Side-chain swaps in a minibinder against a DHH family phosphoesterase

A surface that mixes oily side chains with acids poses a chemical problem: a binder must cover the former without burying the latter unpartnered. This mostly helical site, on a DHH family phosphoesterase from Gammaproteobacteria, was such a surface, and a 94-residue minibinder met it chiefly with beta strands. All structures and outcomes here came from a structural model, and remain plausible but untested predictions.

Target sequence, possibly a single domain: MIYVFGHQNPDSDSICSALVTADWLNMLGKFATPFRLGEITPETAFILQQAGVEAPRLLSEDLSGTSVWLVDFTDAEQGPPSLALSNICL

Starting binder: RIVIVVFIDRDARATAAALRRDRNGRYVRASVSVRARRDRDRFRVTVRFRDRGRRRTLTFTVPASDRPAFIMRVGSYRVFVFTRRGVRFIIILN

Predicted complex (target, then binder):
Amino acid sequence: MIYVFGHQNPDSDSICSALVTADWLNMLGKFATPFRLGEITPETAFILQQAGVEAPRLLSEDLSGTSVWLVDFTDAEQGPPSLALSNICL
Amino acid sequence: RIVIVVFIDRDARATAAALRRDRNGRYVRASVSVRARRDRDRFRVTVRFRDRGRRRTLTFTVPASDRPAFIMRVGSYRVFVFTRRGVRFIIILN
């Protein structure tokens, strides 16, 4: 499984990027799931409500040895400590 | 900033909703209009709205097919495109 998520304190760009990227990966025959690292903003809630899409689940799992696809990241410090032990994809 | 969500069905019927921040930083619904026209295997989409007091018109094309999802830029706006249940969702962020 590929875990797809943006930075902590997610904004609309990171949530939308995670949703689109996971959809793209699944269309390619991968097994990808979108997640979030924190609470969404009212702006993001509006987008998801209009689109009829549930928010990605909050990621609370250890990422050691997992495959991850980072979206809208500028620094690994924006993620959980176990991120450094993951297999980071583009 | 302004956020726009556009829906286009298989018959190129398009609707949109928008959200912006007011002068107090609160989120409020904003006026937006959209028109879509099918051109072979693509939709040609025109979106009109106000961004920071200025009228804006965005015109772009997206595949009419259900897949794939993708991200693109139109001017200074990021545009996220995906499909659910045969409806094309287009999310526009600045």
């Amino acid at each position: 499984m590929i875990y797809v998520f943006g930075h902590q304190n997610p904004d609309s760009d990171s949530i939308c990027s995670a949703l689109v990227t996971a959809d793209w990966l699944n269309m390619l025959g991968k097994f990808a799931t979108p997640f979030r690292l924190g609470e969404i903003t009212p702006e993001t809630a509006f987008i998801l409500q209009q689109a009829g899409v549930e928010a990605p689940r909050l990621l609370s799992e250890d990422l050691s040895g997992t495959s991850v696809w980072l979206v809208d990241f500028t620094d690994a410090e924006q993620g959980p400590p176990s991120l450094a032990l993951s297999n980071i994809c583009l | 900033r302004i956020v726009i969500v556009v829906f286009i069905d298989r018959d190129a019927r398009a609707t949109a909703a928008a959200l912006r921040r007011d002068r107090n930083g609160r989120y409020v619904r904003a006026s937006v209009s959209v028109r879509a026209r099918r051109d072979r295997d693509r939709f040609r989409v025109t979106v009109r709205f106000r961004d920071r007091g200025r009228r804006r018109t965005l015109t772009f094309t997206v595949p009419a097919s259900d897949r794939p999802a993708f991200i693109m830029r139109v001017g200074s706006y990021r545009v996220f495109v995906f499909t659910r249940r045969g409806v094309r969702f287009i999310i526009i962020l600045n």

Each design was made from, and compared with, the parent sequence, meaning the best binder up to that point. Swaps were always in the binder, and residues belong to it unless identified as the target's.

1. The first design combined R52N and I71Q. Arg52, in a loop, had no steady target contact, while Ile71, on strand 7, lay against target Val20. The pair was predicted to weaken binding greatly, and the model could not place the binder reliably. A polar amide probably made a poor cover for valine, although the loop swap may have contributed.

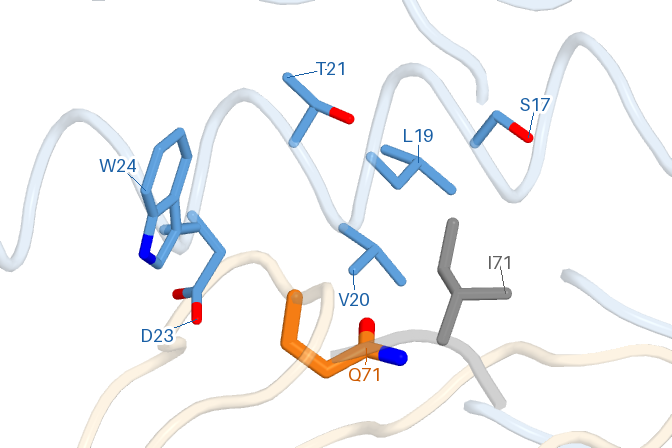
I71Q, overlaid on the parent's pose near target Ser17, Val20 and Trp24, with the old side chain gray, the new one orange and target residues blue. In every panel, a dashed line is a polar contact in that particular model; some don't hold up in repeat predictions, and the text doesn't count them.

2. I71L was paired with R84Y. Ile71 touched target Val20, and Arg84, on strand 8, hydrogen-bonded to the backbone of target Ala51 and Gly52. This design scored far below the parent sequence and had no dependable binding arrangement. Leucine kept the oiliness of isoleucine but moved its branch, while tyrosine lacked arginine's charge and flexible reach. Either difference could have mattered.

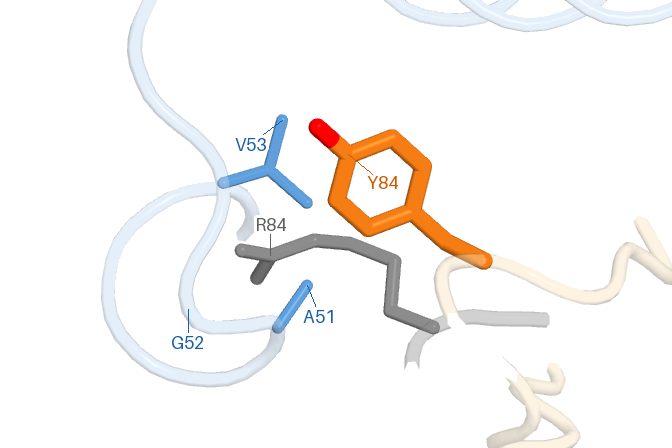
R84Y beside target Ala51, Gly52 and Val53.

3. R29D and F82A altered strands 3 and 8, where Arg29 rested on target Phe46 and Phe82 on target Val20. The modelled interface deteriorated severely, leaving the binder's position uncertain. Both swaps shortened a side chain that had covered a hydrophobic residue, so lost packing was a likely cause. Aspartate also brought negative charge toward an already acidic site.

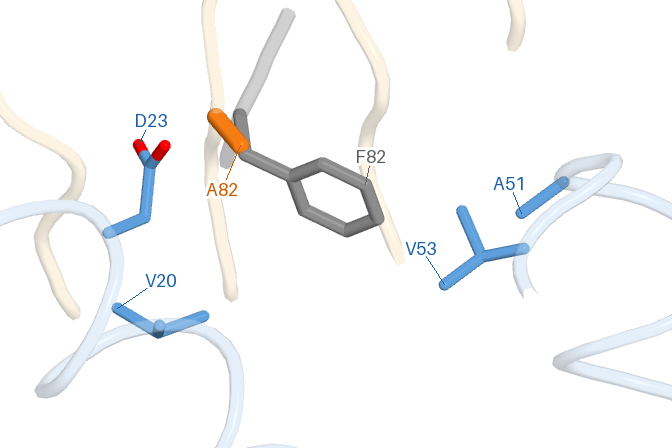
F82A with target Val20, Asp23, Ala51 and Val53.

4. R1L and F80L introduced two leucines. Arg1, at the chain's start, formed salt bridges with target Asp13 and Glu43, and Phe80, on strand 8, covered target Cys16 and Val20. The result was expected to be a much weaker binder, and no trustworthy complex emerged. Leucine could neither pair with acids nor match a ring's broad face, but the two possible costs could not be separated.

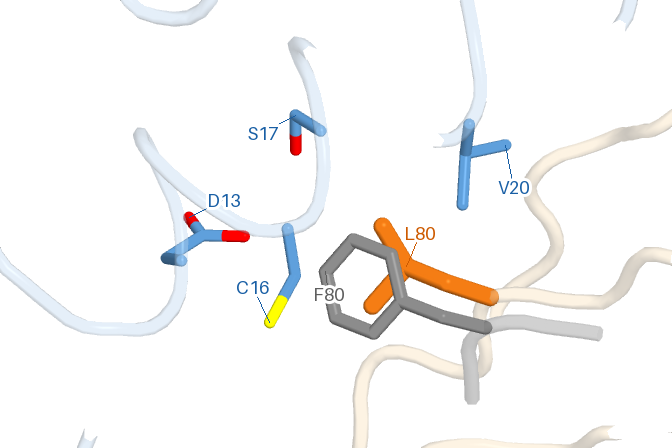
F80L near target Asp13, Cys16, Ser17 and Val20.

5. A69P came with F82Y. Ala69, on strand 7, sat against target Val20 and Asp23, and Phe82 also touched that valine. Together the swaps were predicted to be highly damaging, with no settled placement on the target. Proline lacks a backbone NH and may have distorted the strand, while tyrosine added a hydroxyl that needed accommodating near a nonpolar patch.

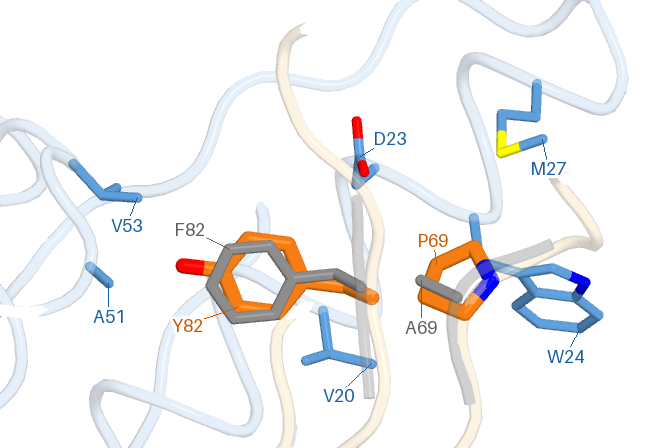
A69P and F82Y among target Val20, Asp23, Trp24, Met27, Ala51 and Val53.

6. The next swaps were V5F and Y27F. Val5, on strand 1, contacted target Ile47 and Gln50, and Tyr27, on strand 3, lay over target Pro42 and Glu43. The design scored well below the parent sequence, and its docking was unresolved. A phenyl ring may have overfilled the valine's space, though removing the tyrosine hydroxyl next to an acid could also have been costly.

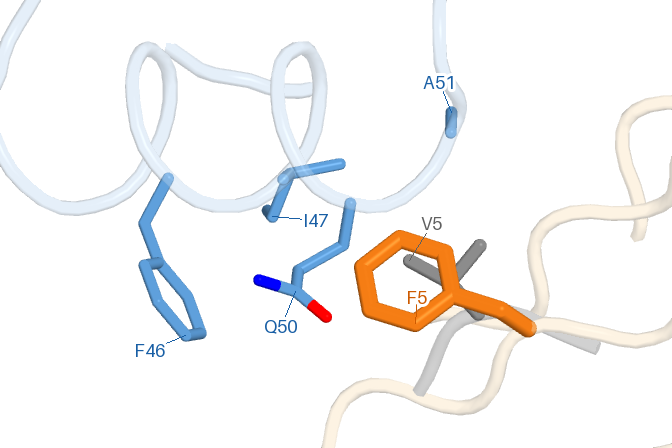
V5F facing target Phe46, Ile47, Gln50 and Ala51.

7. A17Y was made alone, on strand 2, where the methyl group of Ala17 touched target Gln50. It was predicted to weaken binding sharply, and the model found no convincing fit. Here the effect could be assigned to a single swap. The likeliest explanation was that the strand ran too close to the target helix to admit a large ring.

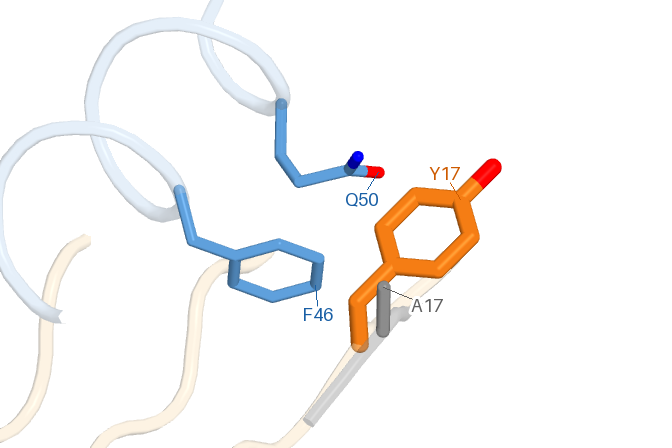
A17Y next to target Phe46 and Gln50.

8. R78M and I91F changed neighbouring strands. Arg78, on strand 8, made a salt bridge with target Asp13, and Ile91, on strand 9, nestled against target Cys16 and Ile47. The modelled interface deteriorated drastically, and new contacts could not be read with confidence. Methionine removed a positive charge from an acidic region, while phenylalanine may have been too bulky for the space between the target helices.

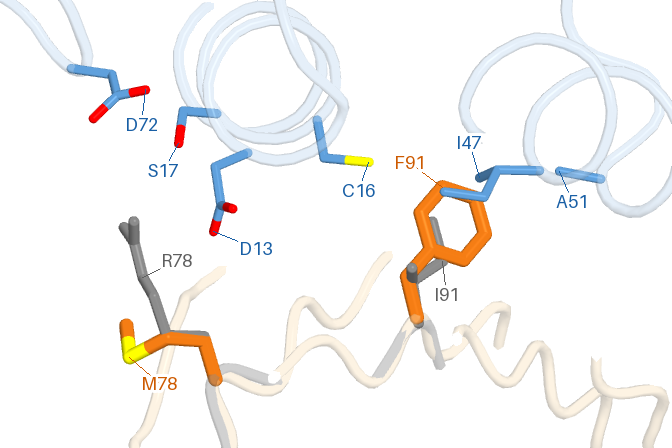
I91F and R78M, overlaid on the parent's pose near target Asp13, Cys16, Ser17 and Ile47.

9. I71M was combined with L93Y. Ile71 lay on target Val20, and Leu93, on strand 9, met target Ser12 and Asp13. A far weaker binder was expected, and its orientation remained undetermined. Tyrosine may have crowded the end of the strand. Since glutamine, leucine and methionine had all appeared at position 71 in poor designs, isoleucine's particular shape may also have mattered, though it was never changed alone.

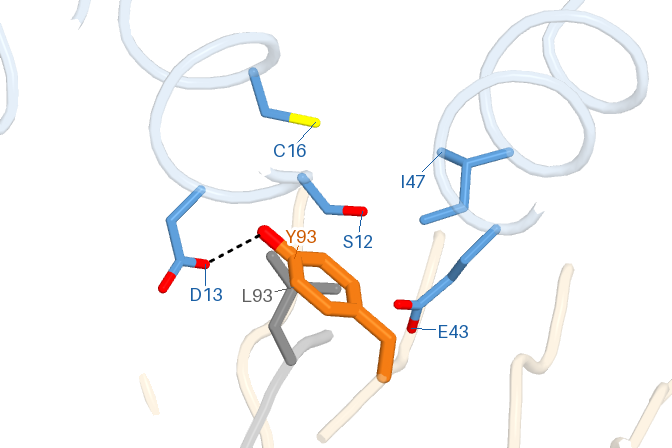
L93Y with target Ser12, Asp13, Cys16, Glu43 and Ile47.

10. F7H and F82W replaced two phenylalanines. Phe7, on strand 1, leaned on target Gln50 and Ala51, and Phe82 on target Val20. The pair was predicted to strengthen binding, and this design became the parent sequence. His7 still touched target Ala51 and added a hydrogen bond to the backbone of target Gln50, while Trp82 spanned target Leu19 and Val20. Elsewhere, Val3 reached target Phe46, Val5 reached target Ala51, and Arg84 formed a salt bridge with target Asp23. The new polar links, the broader ring or both could have explained the gain.

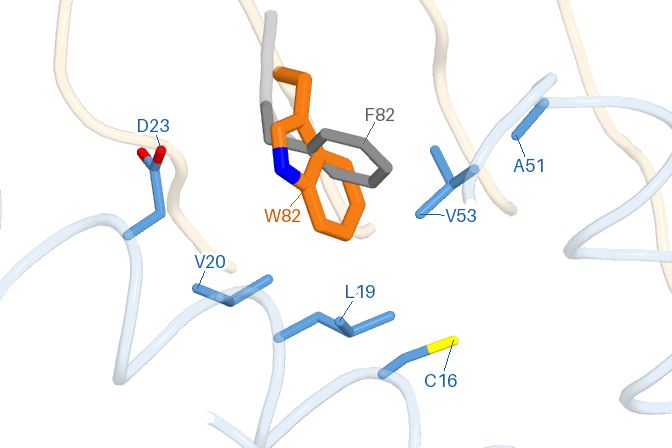
F82W near target Leu19, Val20, Asp23, Ala51 and Val53.

11. V5I and L93F each enlarged a hydrophobic side chain. Val5 now touched target Ile47, Gln50 and Ala51, and Leu93 touched target Ser12 and Asp13. The design scored far below the new parent sequence and could not be positioned with confidence. Together with the earlier phenylalanine at 5 and tyrosine at 93, this suggested that at least one of these positions had little spare room.

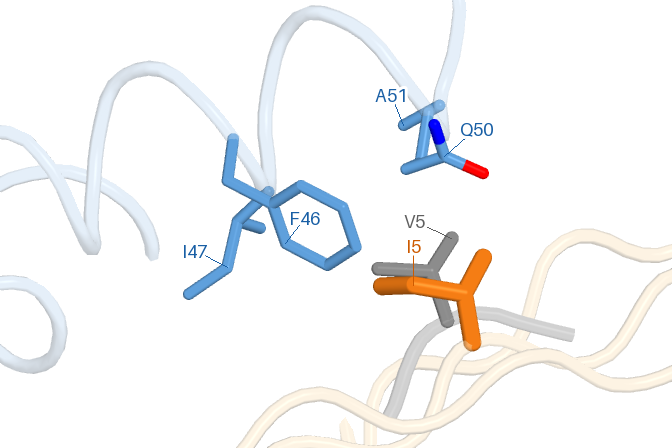
V5I beside target Phe46, Ile47, Gln50 and Ala51.

12. F80H was joined by R88I. Phe80 covered target Cys16 and Val20, whereas Arg88, on strand 9, had no lasting contact. The swaps were predicted to be very damaging. His80 touched target Cys16 and Ser17 but not Val20, and Ile88 stayed clear of the target. Val5 and His7 lost target Ala51, and Arg84 traded its salt bridge with target Asp23 for a hydrogen bond to the backbone of target Gly52. Histidine, like leucine before it, was perhaps too small to replace the phenyl ring, although an indirect effect of R88I remained possible.

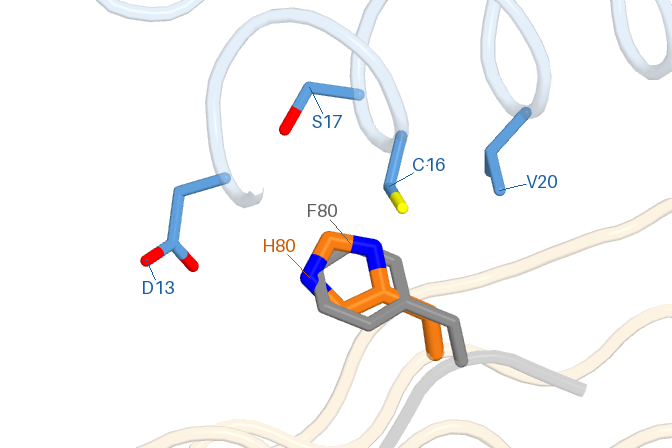
F80H with target Asp13, Cys16, Ser17 and Val20.

13. R78K and W82F both lay on strand 8, where Arg78 paired with target Asp13 and Trp82 covered target Leu19 and Val20. The modelled interface improved, and both swaps passed into the parent sequence. Lys78 only grazed target Asp13, and the restored Phe82 contacted target Ala51 and Val53. Val5 and His7 lost target Ala51, and Ala69 lost a backbone hydrogen bond to target Asp23. These contacts did not readily explain the gain, but neither the tryptophan nor the salt bridge from position 78 appeared essential.

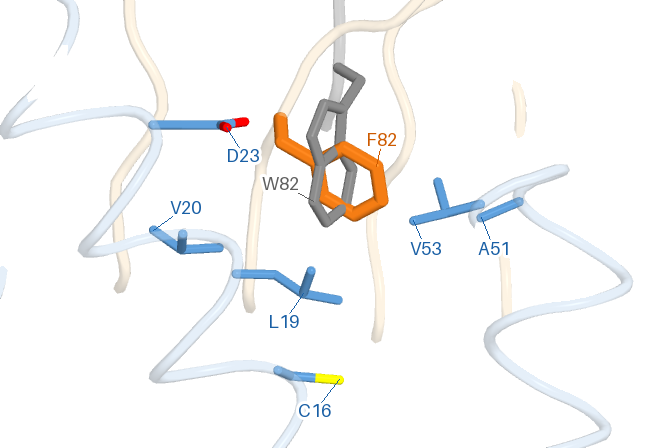
W82F among target Leu19, Val20, Asp23, Ala51 and Val53.

14. P68V was a lone swap in the loop before strand 7, where Pro68 rested on target Met27. It was predicted to be advantageous and was kept in the parent sequence. Val68 scarcely met the methionine, but neighbouring Arg67 now lay against it, while Phe82 lost target Ala51. Removing proline's constraint may have let the loop settle differently, so the benefit was probably indirect.

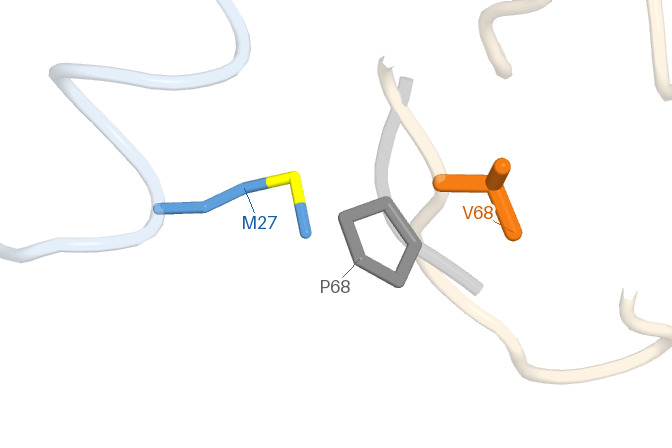
P68V next to target Met27.

15. M72F was paired with F82Y. Met72, on strand 7, had no persistent target contact, and Phe82 now touched target Val20 and Val53. The design was expected to be a weaker binder than the parent sequence. Phe72 made no steady contact either, while Tyr82 kept both valines and hydrogen-bonded to the backbone of target Ala51. Val5 regained that alanine and Arg84 reached target Val53, but Ile71 lost target Ser17. The added bond may not have repaid the cost of taking a hydroxyl out of water, or Phe72 may have disturbed its strand.

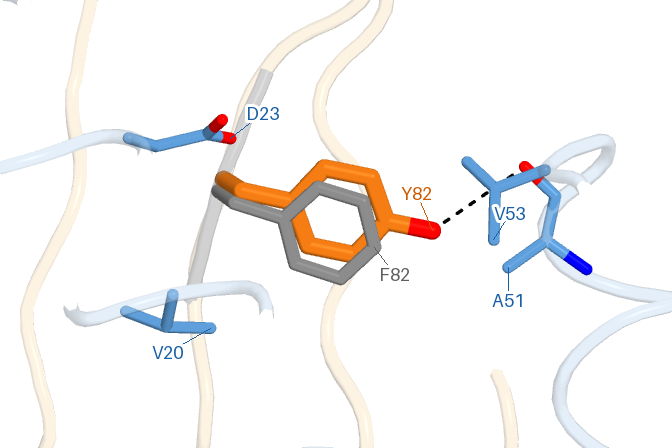
F82Y near target Val20, Asp23, Ala51 and Val53.

16. H7T came with R84M. His7 hydrogen-bonded to the backbone of target Gln50, and Arg84 held its salt bridge with target Asp23. This design scored below the parent sequence, which was retained. Thr7 only brushed target Gln50 and Met84 hardly reached target Val53, although Ala17 gained contact with target Phe46. Losing one or both polar links was the probable cause, as threonine was short and methionine uncharged.

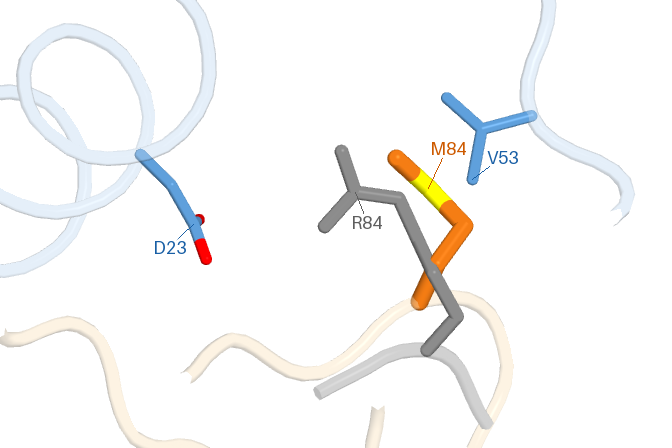
R84M with target Asp23 and Val53.

The best design overall was design 14, which carried F7H, P68V and R78K, with position 82 back at phenylalanine. It scored far above the starting binder, and its interface was predicted with confidence.

Final binder: RIVIVVHIDRDARATAAALRRDRNGRYVRASVSVRARRDRDRFRVTVRFRDRGRRRTLTFTVPASDRVAFIMRVGSYKVFVFTRRGVRFIIILN

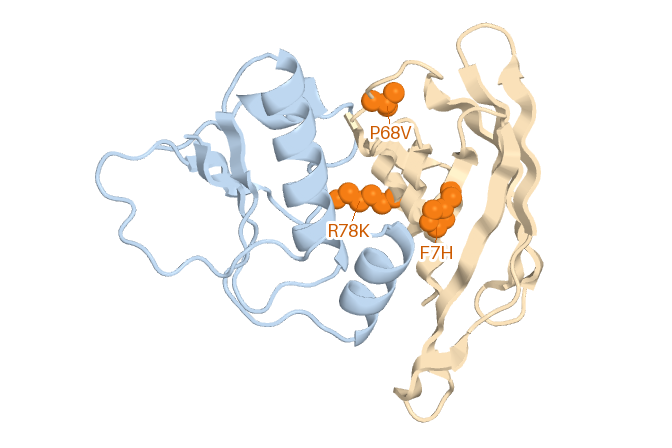
The whole final complex, with the target pale blue, the binder pale orange and side chains that differ from the start as orange spheres.

Overall, the predictions favored closely fitted hydrophobic side chains at the centre of this site. Ile71, Phe80 and Phe82 covered target Val20, while Val3, Val5 and Ile91 met target Ile47. Leu19 and Arg29 lay on target Phe46, Tyr27 on target Pro42, Phe89 on target Ala51 and Leu93 on target Ser12 and Asp13. Position 82 suited phenylalanine or tryptophan, and positions 17 and 69 stayed small.

Around this core, the model favored polar groups able to reach a partner: Arg1 for target Glu43, Arg84 for target Asp23 and His7 for the backbone of target Gln50. It also preferred valine to proline at 68, with Arg67 covering target Met27.

The clearest predicted liability was a large ring at 17. Less certainly, because those swaps came in pairs, the predictions argued against extra bulk at 5, 91 and 93, smaller side chains at 80, alanine or tyrosine at 82, proline at 69, replacing Ile71, and giving up the arginines at 1, 29 and 84.